Client: The target is a zinc ABC transporter ATP-binding protein from Sporomusaceae: MNVFELNDISFSYLQGNVVFEKVTMTIPKGRFLAMVGPNGAGKSTLLKLCVGLLKPNSGVVKVFDTPISQYKDWSKVVYIAQQTLRDRNFPVTVEEVVAMGRVAAVGIGGKLKNADHEMIEEAISTVGLQNLRRRMIGELSGGQQQRVAIAKALAAKPEALLLDEATSGVDTETREAIYDLLRNINRMSGTSIIMVSHDVERIVRYADDIASIDGGLSYYGTASAFQCQCDLRKGNITGQVEWGKRSHA

The starting nanobody, numbered sequentially, is: QVQLQESGGGLVQAGGSLRLSCAASGSILGIIFRDWDRQAPGKQRELVATIGRDGRIYYADSVKGRFTISRDNAKNTVYLQMNSLKPEDTAVYYCNALAQIRPVLEELYWGQGTQVTVSS

Computed backbone of the complex, before any changes:
Amino acid sequence: MNVFELNDISFSYLQGNVVFEKVTMTIPKGRFLAMVGPNGAGKSTLLKLCVGLLKPNSGVVKVFDTPISQYKDWSKVVYIAQQTLRDRNFPVTVEEVVAMGRVAAVGIGGKLKNADHEMIEEAISTVGLQNLRRRMIGELSGGQQQRVAIAKALAAKPEALLLDEATSGVDTETREAIYDLLRNINRMSGTSIIMVSHDVERIVRYADDIASIDGGLSYYGTASAFQCQCDLRKGNITGQVEWGKRSHA
Amino acid sequence: QVQLQESGGGLVQAGGSLRLSCAASGSILGIIFRDWDRQAPGKQRELVATIGRDGRIYYADSVKGRFTISRDNAKNTVYLQMNSLKPEDTAVYYCNALAQIRPVLEELYWGQGTQVTVSS
Repeated sequence: MNVFELNDISFSYLQGNVVFEKVTMTIPKGRFLAMVGPNGAGKSTLLKLCVGLLKPNSGVVKVFDTPISQYKDWSKVVYIAQQTLRDRNFPVTVEEVVAMGRVAAVGIGGKLKNADHEMIEEAISTVGLQNLRRRMIGELSGGQQQRVAIAKALAAKPEALLLDEATSGVDTETREAIYDLLRNINRMSGTSIIMVSHDVERIVRYADDIASIDGGLSYYGTASAFQCQCDLRKGNITGQVEWGKRSHA
Repeated sequence: QVQLQESGGGLVQAGGSLRLSCAASGSILGIIFRDWDRQAPGKQRELVATIGRDGRIYYADSVKGRFTISRDNAKNTVYLQMNSLKPEDTAVYYCNALAQIRPVLEELYWGQGTQVTVSS
């Protein structure tokens, strides 16, 4: 039923700044969740805790109802970190990057089969890049590069897709196109989507649920209930909706 | 974890040659690309050459025809043969590796760098 479950999670970095204290949160399978809040408030930290890239100081994380220490099927849970290929003029084409999403399925030393090539083409088409498949990544716009990252993830056939600030540095129209793409993936395939965004005014129109992260979890509920109390013109995160057990730590 | 160790840097006169080596150890089976980057004082780090697991090779335009990347899989070592060296090739040369640490998640690992100085 749940993609992630956090039970009494506490976490601080070595420098002593507490990020979370006794946070309890349940993320149902098959929903589009937006995580919002100021930069540096812990949004990326929470995603990394969910996928085991950070270990909590205390508490338990479950992935697909399995304690994370016992969870092994990481091909089902794909984490897109903030712009992993952006920092360099990496000499790879769109189709070569998307093909990296199939490497885990074929294993080290394995070769891509016809079915893998079909999945790569389908993923590229889903994000609208079929005419650019032979272009070098460095030749693409920021928004097109983000679509490539999404296509790479889709090629792995995930059940959950976590996006860590994937729309940072692009204009508003490009961001909304990405949100709409993710919503369509969620609706058509039932893939769980968890996306970090600082664009509260826009993403609330696409997500099913909102989690507000600011010194802990300050709101967790449906996007519709959030919008009823939110002043979208000011970008404020206001309102309160009980949704399971709520944590303010 | 991937550990990388460079060697082969030094001082050479313009027109000369050097061969850099980069040995890899640790979790090497997940490596997708092996690269050479360089950084001159006050300049941005730039990609010089790359070799993929499937053997595909790329060179920056500034070094095409002069530099050759190669590998010895038995020693888990990548080489950069640098010929016809110019003063503008003076930089710290880093080897690095892009390795898949789990499905659809990659991490970039760096060596400590080796100095190449080309005198006129």

Consultant: All structures and effects on binding here are a model's predictions, not measurements.

Client: Do p.Gln100Tyr, p.Arg102Met and p.Val104Trp in CDR3 improve complementarity?

Consultant: No, predicted binding worsens sharply, and the mutant cannot be placed reliably. Originally, Gln100 grazes the target, Arg102 hydrogen-bonds to target Val51's backbone, and Val104 touches target Val78 and Lys152. Methionine cannot make that bond, and the rings may crowd the loop.

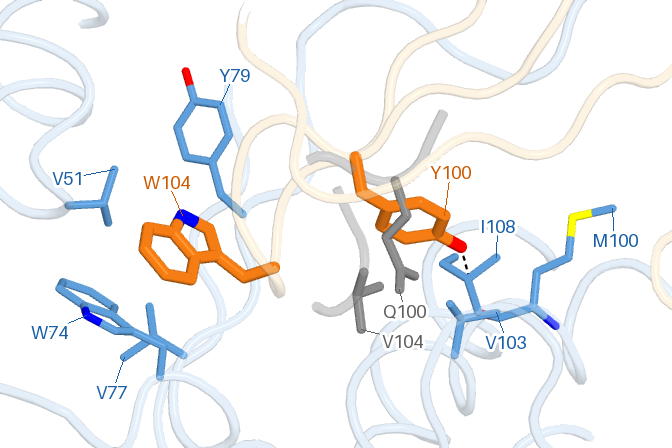
Swaps p.Val104Trp and p.Gln100Tyr near target Trp74, Tyr79 and Met100, with old side chains gray, new ones orange and target residues blue. In every panel, a dashed line is a polar contact in that particular model; the text follows the consensus of the predictions, so the two can differ.

Client: Which direction does affinity move with p.Gly30Ile and p.Glu107Tyr?

Consultant: Steeply downward, in the prediction. Gly30 in CDR1 only brushes target Ile108, and Glu107 in CDR3 has no steady partner. With no dependable pose for the mutant, the contacts leave this unexplained.

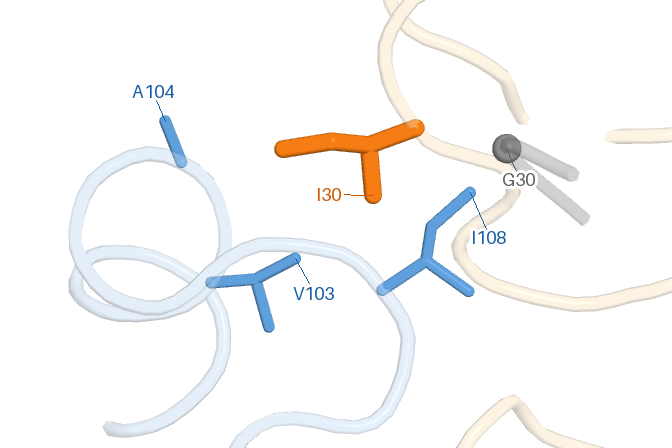
Swap p.Gly30Ile beside target Val103, Ala104 and Ile108.

Client: What is your verdict on p.Gly30Glu, p.Asp35Phe and p.Tyr58Glu?

Consultant: Very unfavourable; predicted binding falls, with no trustworthy pose. Phenylalanine cannot keep Asp35's salt bridge to target Arg88. The glutamates put charge where Gly30 and Tyr58 meet the target's nonpolar Ile108 and Pro91, which could also hurt.

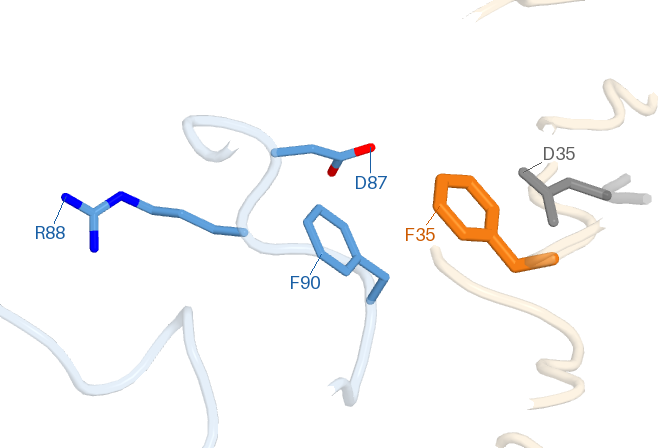
Swap p.Asp35Phe near target Asp87, Arg88 and Phe90.

Client: Where does the p.Phe33Tyr, p.Arg53Ser, p.Leu108Gln mutant land against the current lead?

Consultant: Below it, as modelled, so the starting design stays. Tyr33 keeps target Phe90 but loses Val92. Ser53 in CDR2 gives up arginine's light contacts, and position 108 drifts from target Arg88 toward Arg86. Binder Val104 also leaves target Lys152. These small losses may add up.

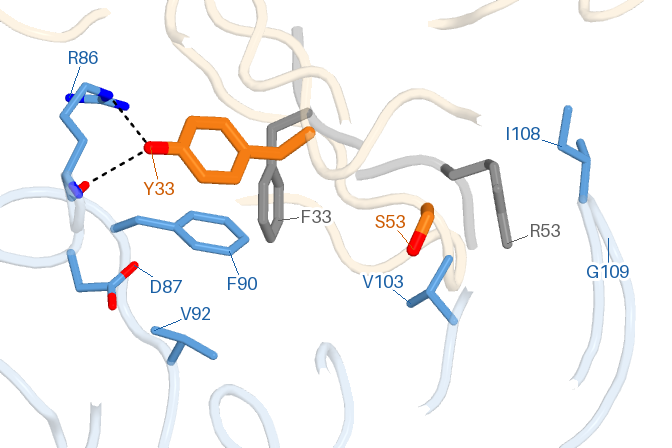
Swaps p.Phe33Tyr and p.Arg53Ser near target Phe90, Val92 and Ile108.

Client: Do p.Arg102Tyr and p.Pro103Phe do anything to binding?

Consultant: Yes, they are predicted to weaken it greatly, leaving no credible pose. Both original residues rest against target Trp74, and Pro103 also meets Ser75 and Ala104. Bulky rings may fit poorly there, while removing arginine's hydrogen bond and proline's stiffness.

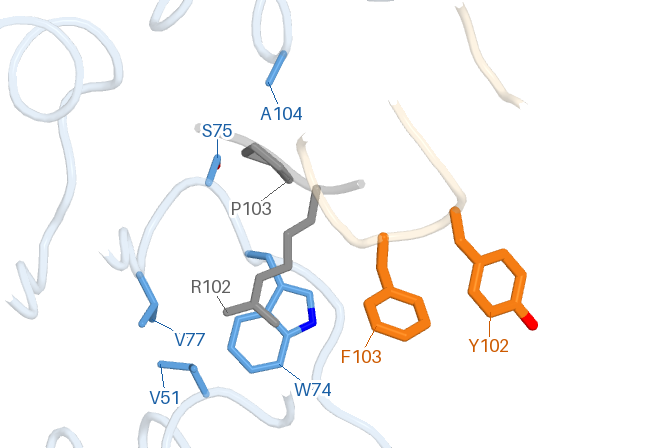
Swaps p.Pro103Phe and p.Arg102Tyr, laid onto the earlier pose, near target Val51, Trp74 and Ser75.

Client: Do p.Gly30Ile, p.Phe33Tyr and p.Val104Gly improve the fit?

Consultant: Yes, predicted binding improves, and this becomes the current lead. Ile30 reaches target Val103, Gly107 and Ile108, a largely greasy patch that glycine hardly touched. Tyr33 lies against target Arg88 and Phe90.

Gly104 trades valine's packing for a backbone hydrogen bond to target Tyr79, which binder Leu105 now touches too. Losing the side chain may let the loop approach that strand. Ile30 and Tyr33 both appeared in weaker mutants, so context matters.

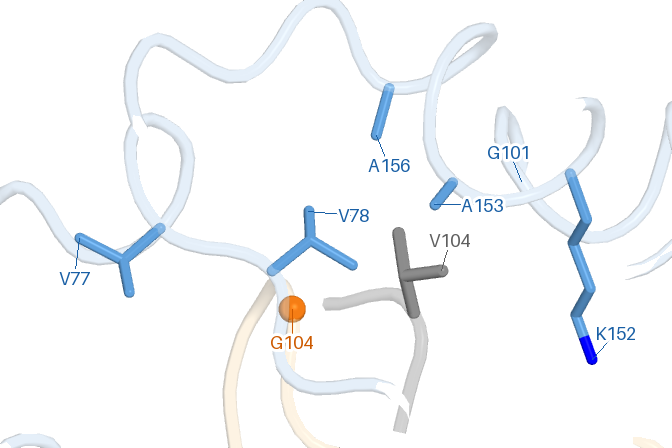
Swap p.Val104Gly near target Val77, Val78 and Lys152.

Client: Which way does affinity go with p.Arg53Ser and p.Arg102Lys?

Consultant: Far downward, by prediction. In the current lead, Arg53 hydrogen-bonds to the backbone of target Gly107 and Gly110; serine merely grazes Val103. Lys102 still touches target Trp74 but loses the Val51 bond, and binder Leu105 slips off target Leu53. Positive charge alone apparently cannot replace these arginines together.

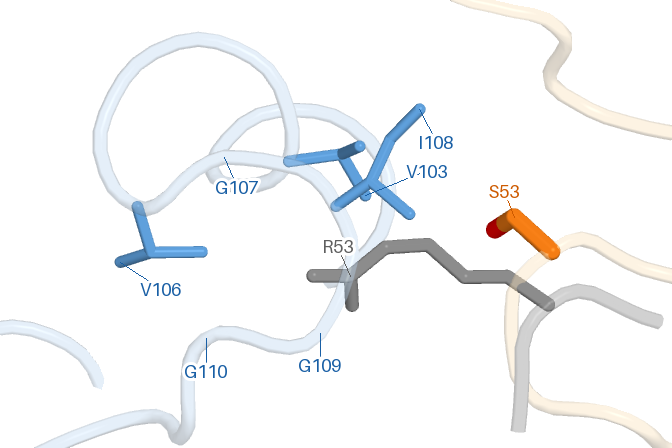
Swap p.Arg53Ser beside target Val103, Gly107 and Gly110.

Client: How do you judge p.Arg53Thr, p.Tyr58Asn and p.Gln100Phe?

Consultant: Very unfavourable; expected binding drops. Thr53 loses arginine's hydrogen bonds, Asn58 still meets target Pro91, and Phe100 is as loosely engaged as glutamine. The binder shifts, gaining an Arg34 salt bridge to target Asp87 but breaking those from Asp35 and Asp37 to target Arg88, seemingly a poor trade.

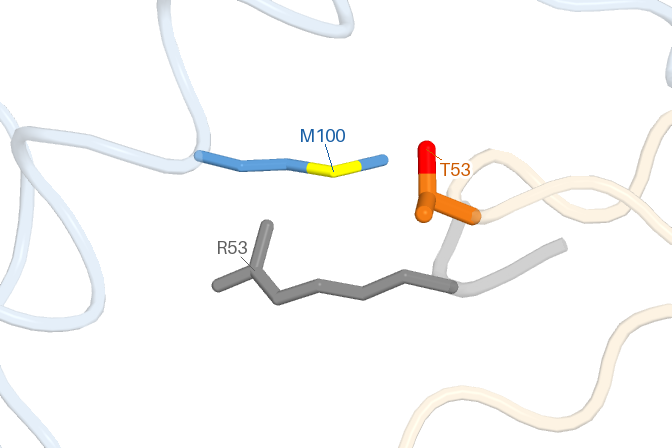
Swap p.Arg53Thr near target Met100, with the old binder laid onto the new pose.

Client: Where do p.Tyr33Phe, p.Asp35Lys and p.Leu108Lys leave the design?

Consultant: Below the current lead in predicted binding. All three positions lose target Arg88, though Phe33 retains Phe90. Lys35 pairs with target Asp87 instead, Lys108 skims target Gln83, and the pose moves. The new positive charges may repel Arg88.

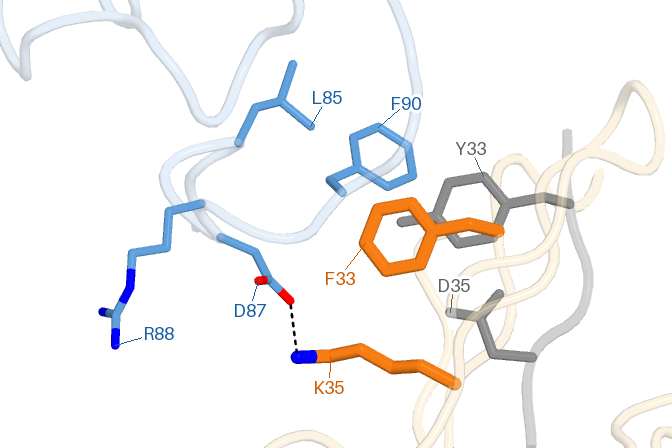
Swaps p.Tyr33Phe and p.Asp35Lys near target Asp87, Arg88 and Phe90.

Client: Do p.Leu29Phe, p.Arg53Ser and p.Gln100Leu affect binding at all?

Consultant: Yes, they are predicted to strengthen it, giving a new current lead. Phe29 and Leu100 both settle against target Ala104, which their predecessors only brushed, and binder Tyr33 gains target Met100. This nonpolar packing plausibly outweighs Arg53's lost hydrogen bonds. Since Ser53 is tolerated here, Lys102 looks the likelier problem in their earlier pairing.

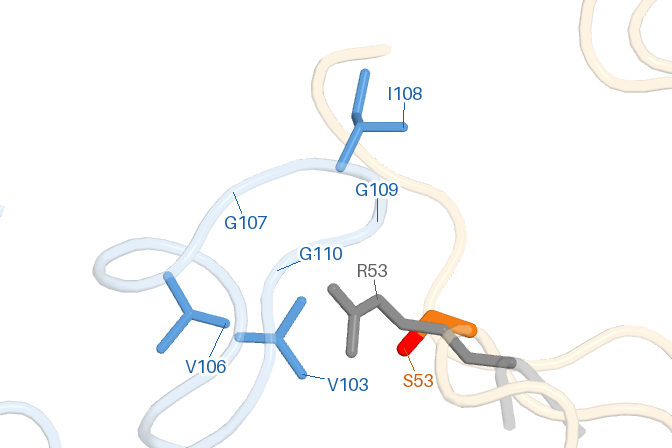
Swap p.Arg53Ser near target Val103 and the loop from Gly107 to Gly110.

Client: Do p.Arg34Thr and p.Gly52Tyr improve complementarity?

Consultant: Yes, modelled binding improves, and both join the current lead. Neither old residue has a steady target contact, nor does Thr34. Tyr52 in CDR2, however, lays its ring against target Phe90 and Met100. That hydrophobic contact probably drives the gain, though it is not tested alone. Binder Asp35 loses its salt bridge to target Arg88, evidently an affordable cost.

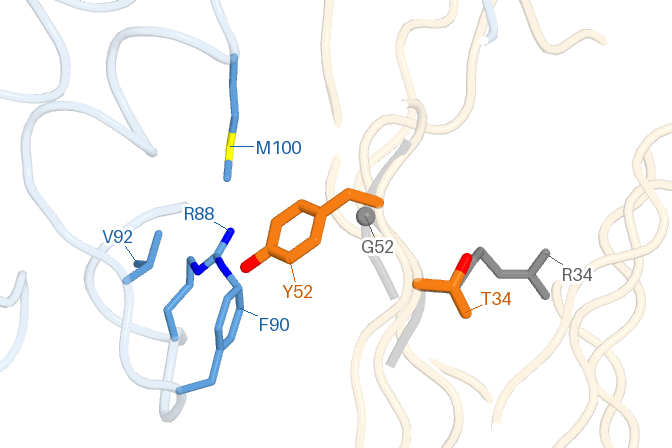
Swaps p.Gly52Tyr and p.Arg34Thr near target Arg88, Phe90 and Met100.

Client: Where does affinity head with p.Ser53Gly, p.Leu98Phe and p.Leu108Glu?

Consultant: Sharply downward, the prediction says. Ser53 now has a backbone hydrogen bond with target Gly109, which glycine loses, perhaps through added flexibility. Phe98 stays only lightly engaged, like leucine. Previously unpartnered position 108 gains a salt bridge to target Arg86, without rescuing the mutant.

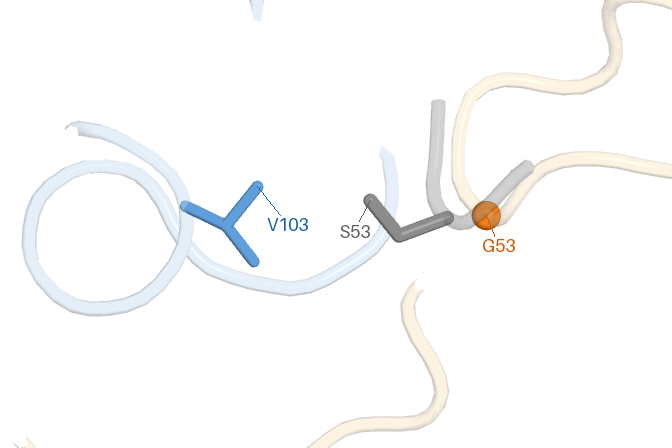
Swap p.Ser53Gly near target Val103.

Client: What verdict do p.Arg102Phe and p.Glu106Ser get?

Consultant: Strongly unfavourable; predicted binding goes down and the pose becomes uncertain. Phenylalanine cannot donate a hydrogen bond to target Val51, and serine lacks the charge for Glu106's salt bridge with target Lys152. CDR3 probably loses both polar anchors.

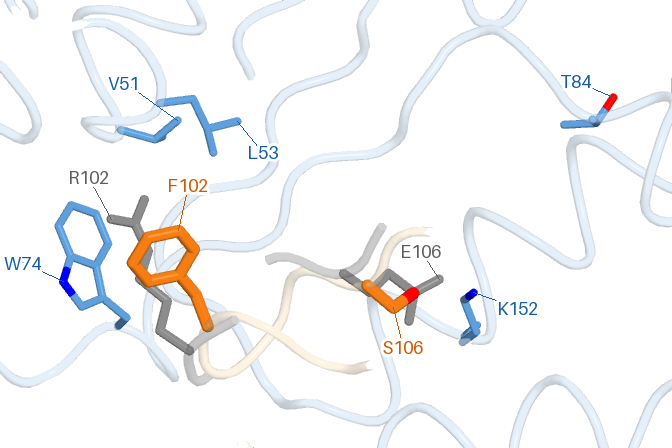
Swaps p.Arg102Phe and p.Glu106Ser near target Val51, Trp74 and Lys152.

Client: How does the p.Asp35Glu, p.Leu98Ile, p.Arg102Val mutant compare with the current lead?

Consultant: It is predicted far below, without a reliable pose. The first two swaps are conservative, at Asp35 against target Phe90 and at the lightly engaged Leu98. Val102 is the main suspect, being short and unable to make arginine's hydrogen bond.

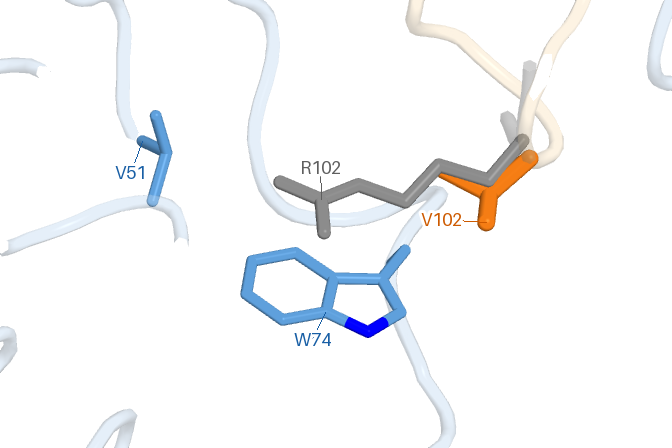
Swap p.Arg102Val, laid onto the earlier pose, near target Val51 and Trp74.

Client: Do p.Tyr33Val, p.Leu98Met and p.Leu105Arg change binding?

Consultant: Yes, they weaken it in the model. Tyr33 hydrogen-bonds to target Arg88 and lies against Phe90 and Met100; valine surrenders all this for Arg86, which the binder's Met98 also reaches. Arg105 keeps leucine's contacts with target Leu53 and Tyr79, so the missing ring seems the likelier cause.

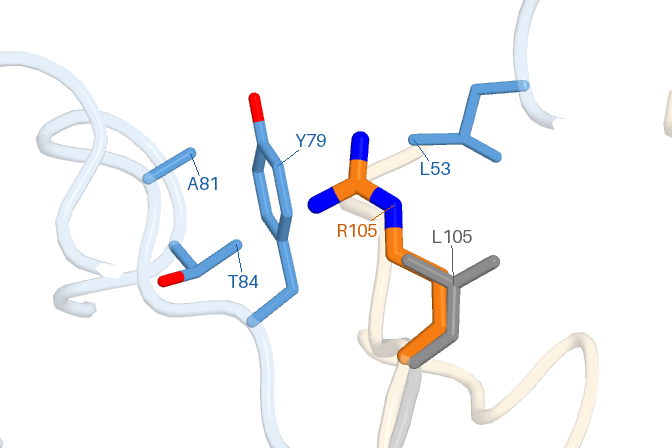
Swap p.Leu105Arg near target Leu53 and Tyr79.

Client: Which design comes out best?

Consultant: The one carrying p.Leu29Phe, p.Gly30Ile, p.Phe33Tyr, p.Arg34Thr, p.Gly52Tyr, p.Arg53Ser, p.Gln100Leu and p.Val104Gly. It is predicted to bind far better than the start, with a confidently modelled interface: QVQLQESGGGLVQAGGSLRLSCAASGSIFIIIYTDWDRQAPGKQRELVATIYSDGRIYYADSVKGRFTISRDNAKNTVYLQMNSLKPEDTAVYYCNALALIRPGLEELYWGQGTQVTVSS

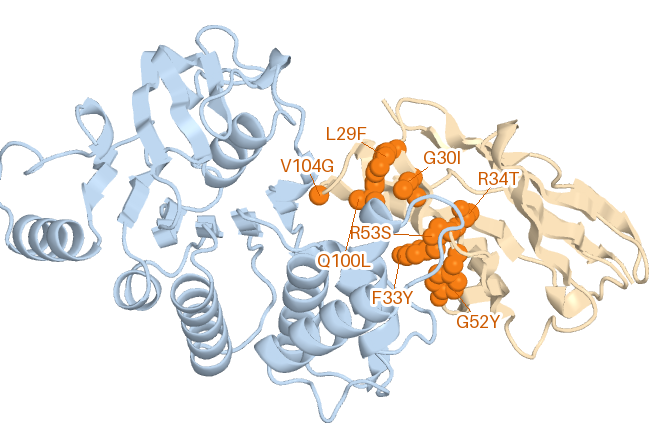
The whole final complex, with the target pale blue, the binder pale orange and changed side chains as orange spheres.

Client: What does this target want from a binder?

Consultant: The predictions favor hydrophobic coverage held by a few polar anchors. Nonpolar side chains at binder positions 29, 30, 32 and 100 cover target Met100, Val103, Ala104 and Ile108. Tyrosines at 33 and 52 meet target Phe90 and Met100, and another at 58 meets Pro91. In CDR3, glycine at 104 bonds to target Tyr79's backbone, with leucine at 105 packing alongside.

The favored anchors are binder Arg102 to target Val51, Glu106 to Lys152, Arg56 to Glu96, and Ser53's backbone to Gly109.

Above all, avoid replacing Arg102, since every mutant lacking it is predicted much worse. Be wary of bulky rings at 103 and 104, a small residue at 33, glycine at 53, and positive charge facing target Arg88. Because swaps always come in groups, each individual preference remains an inference.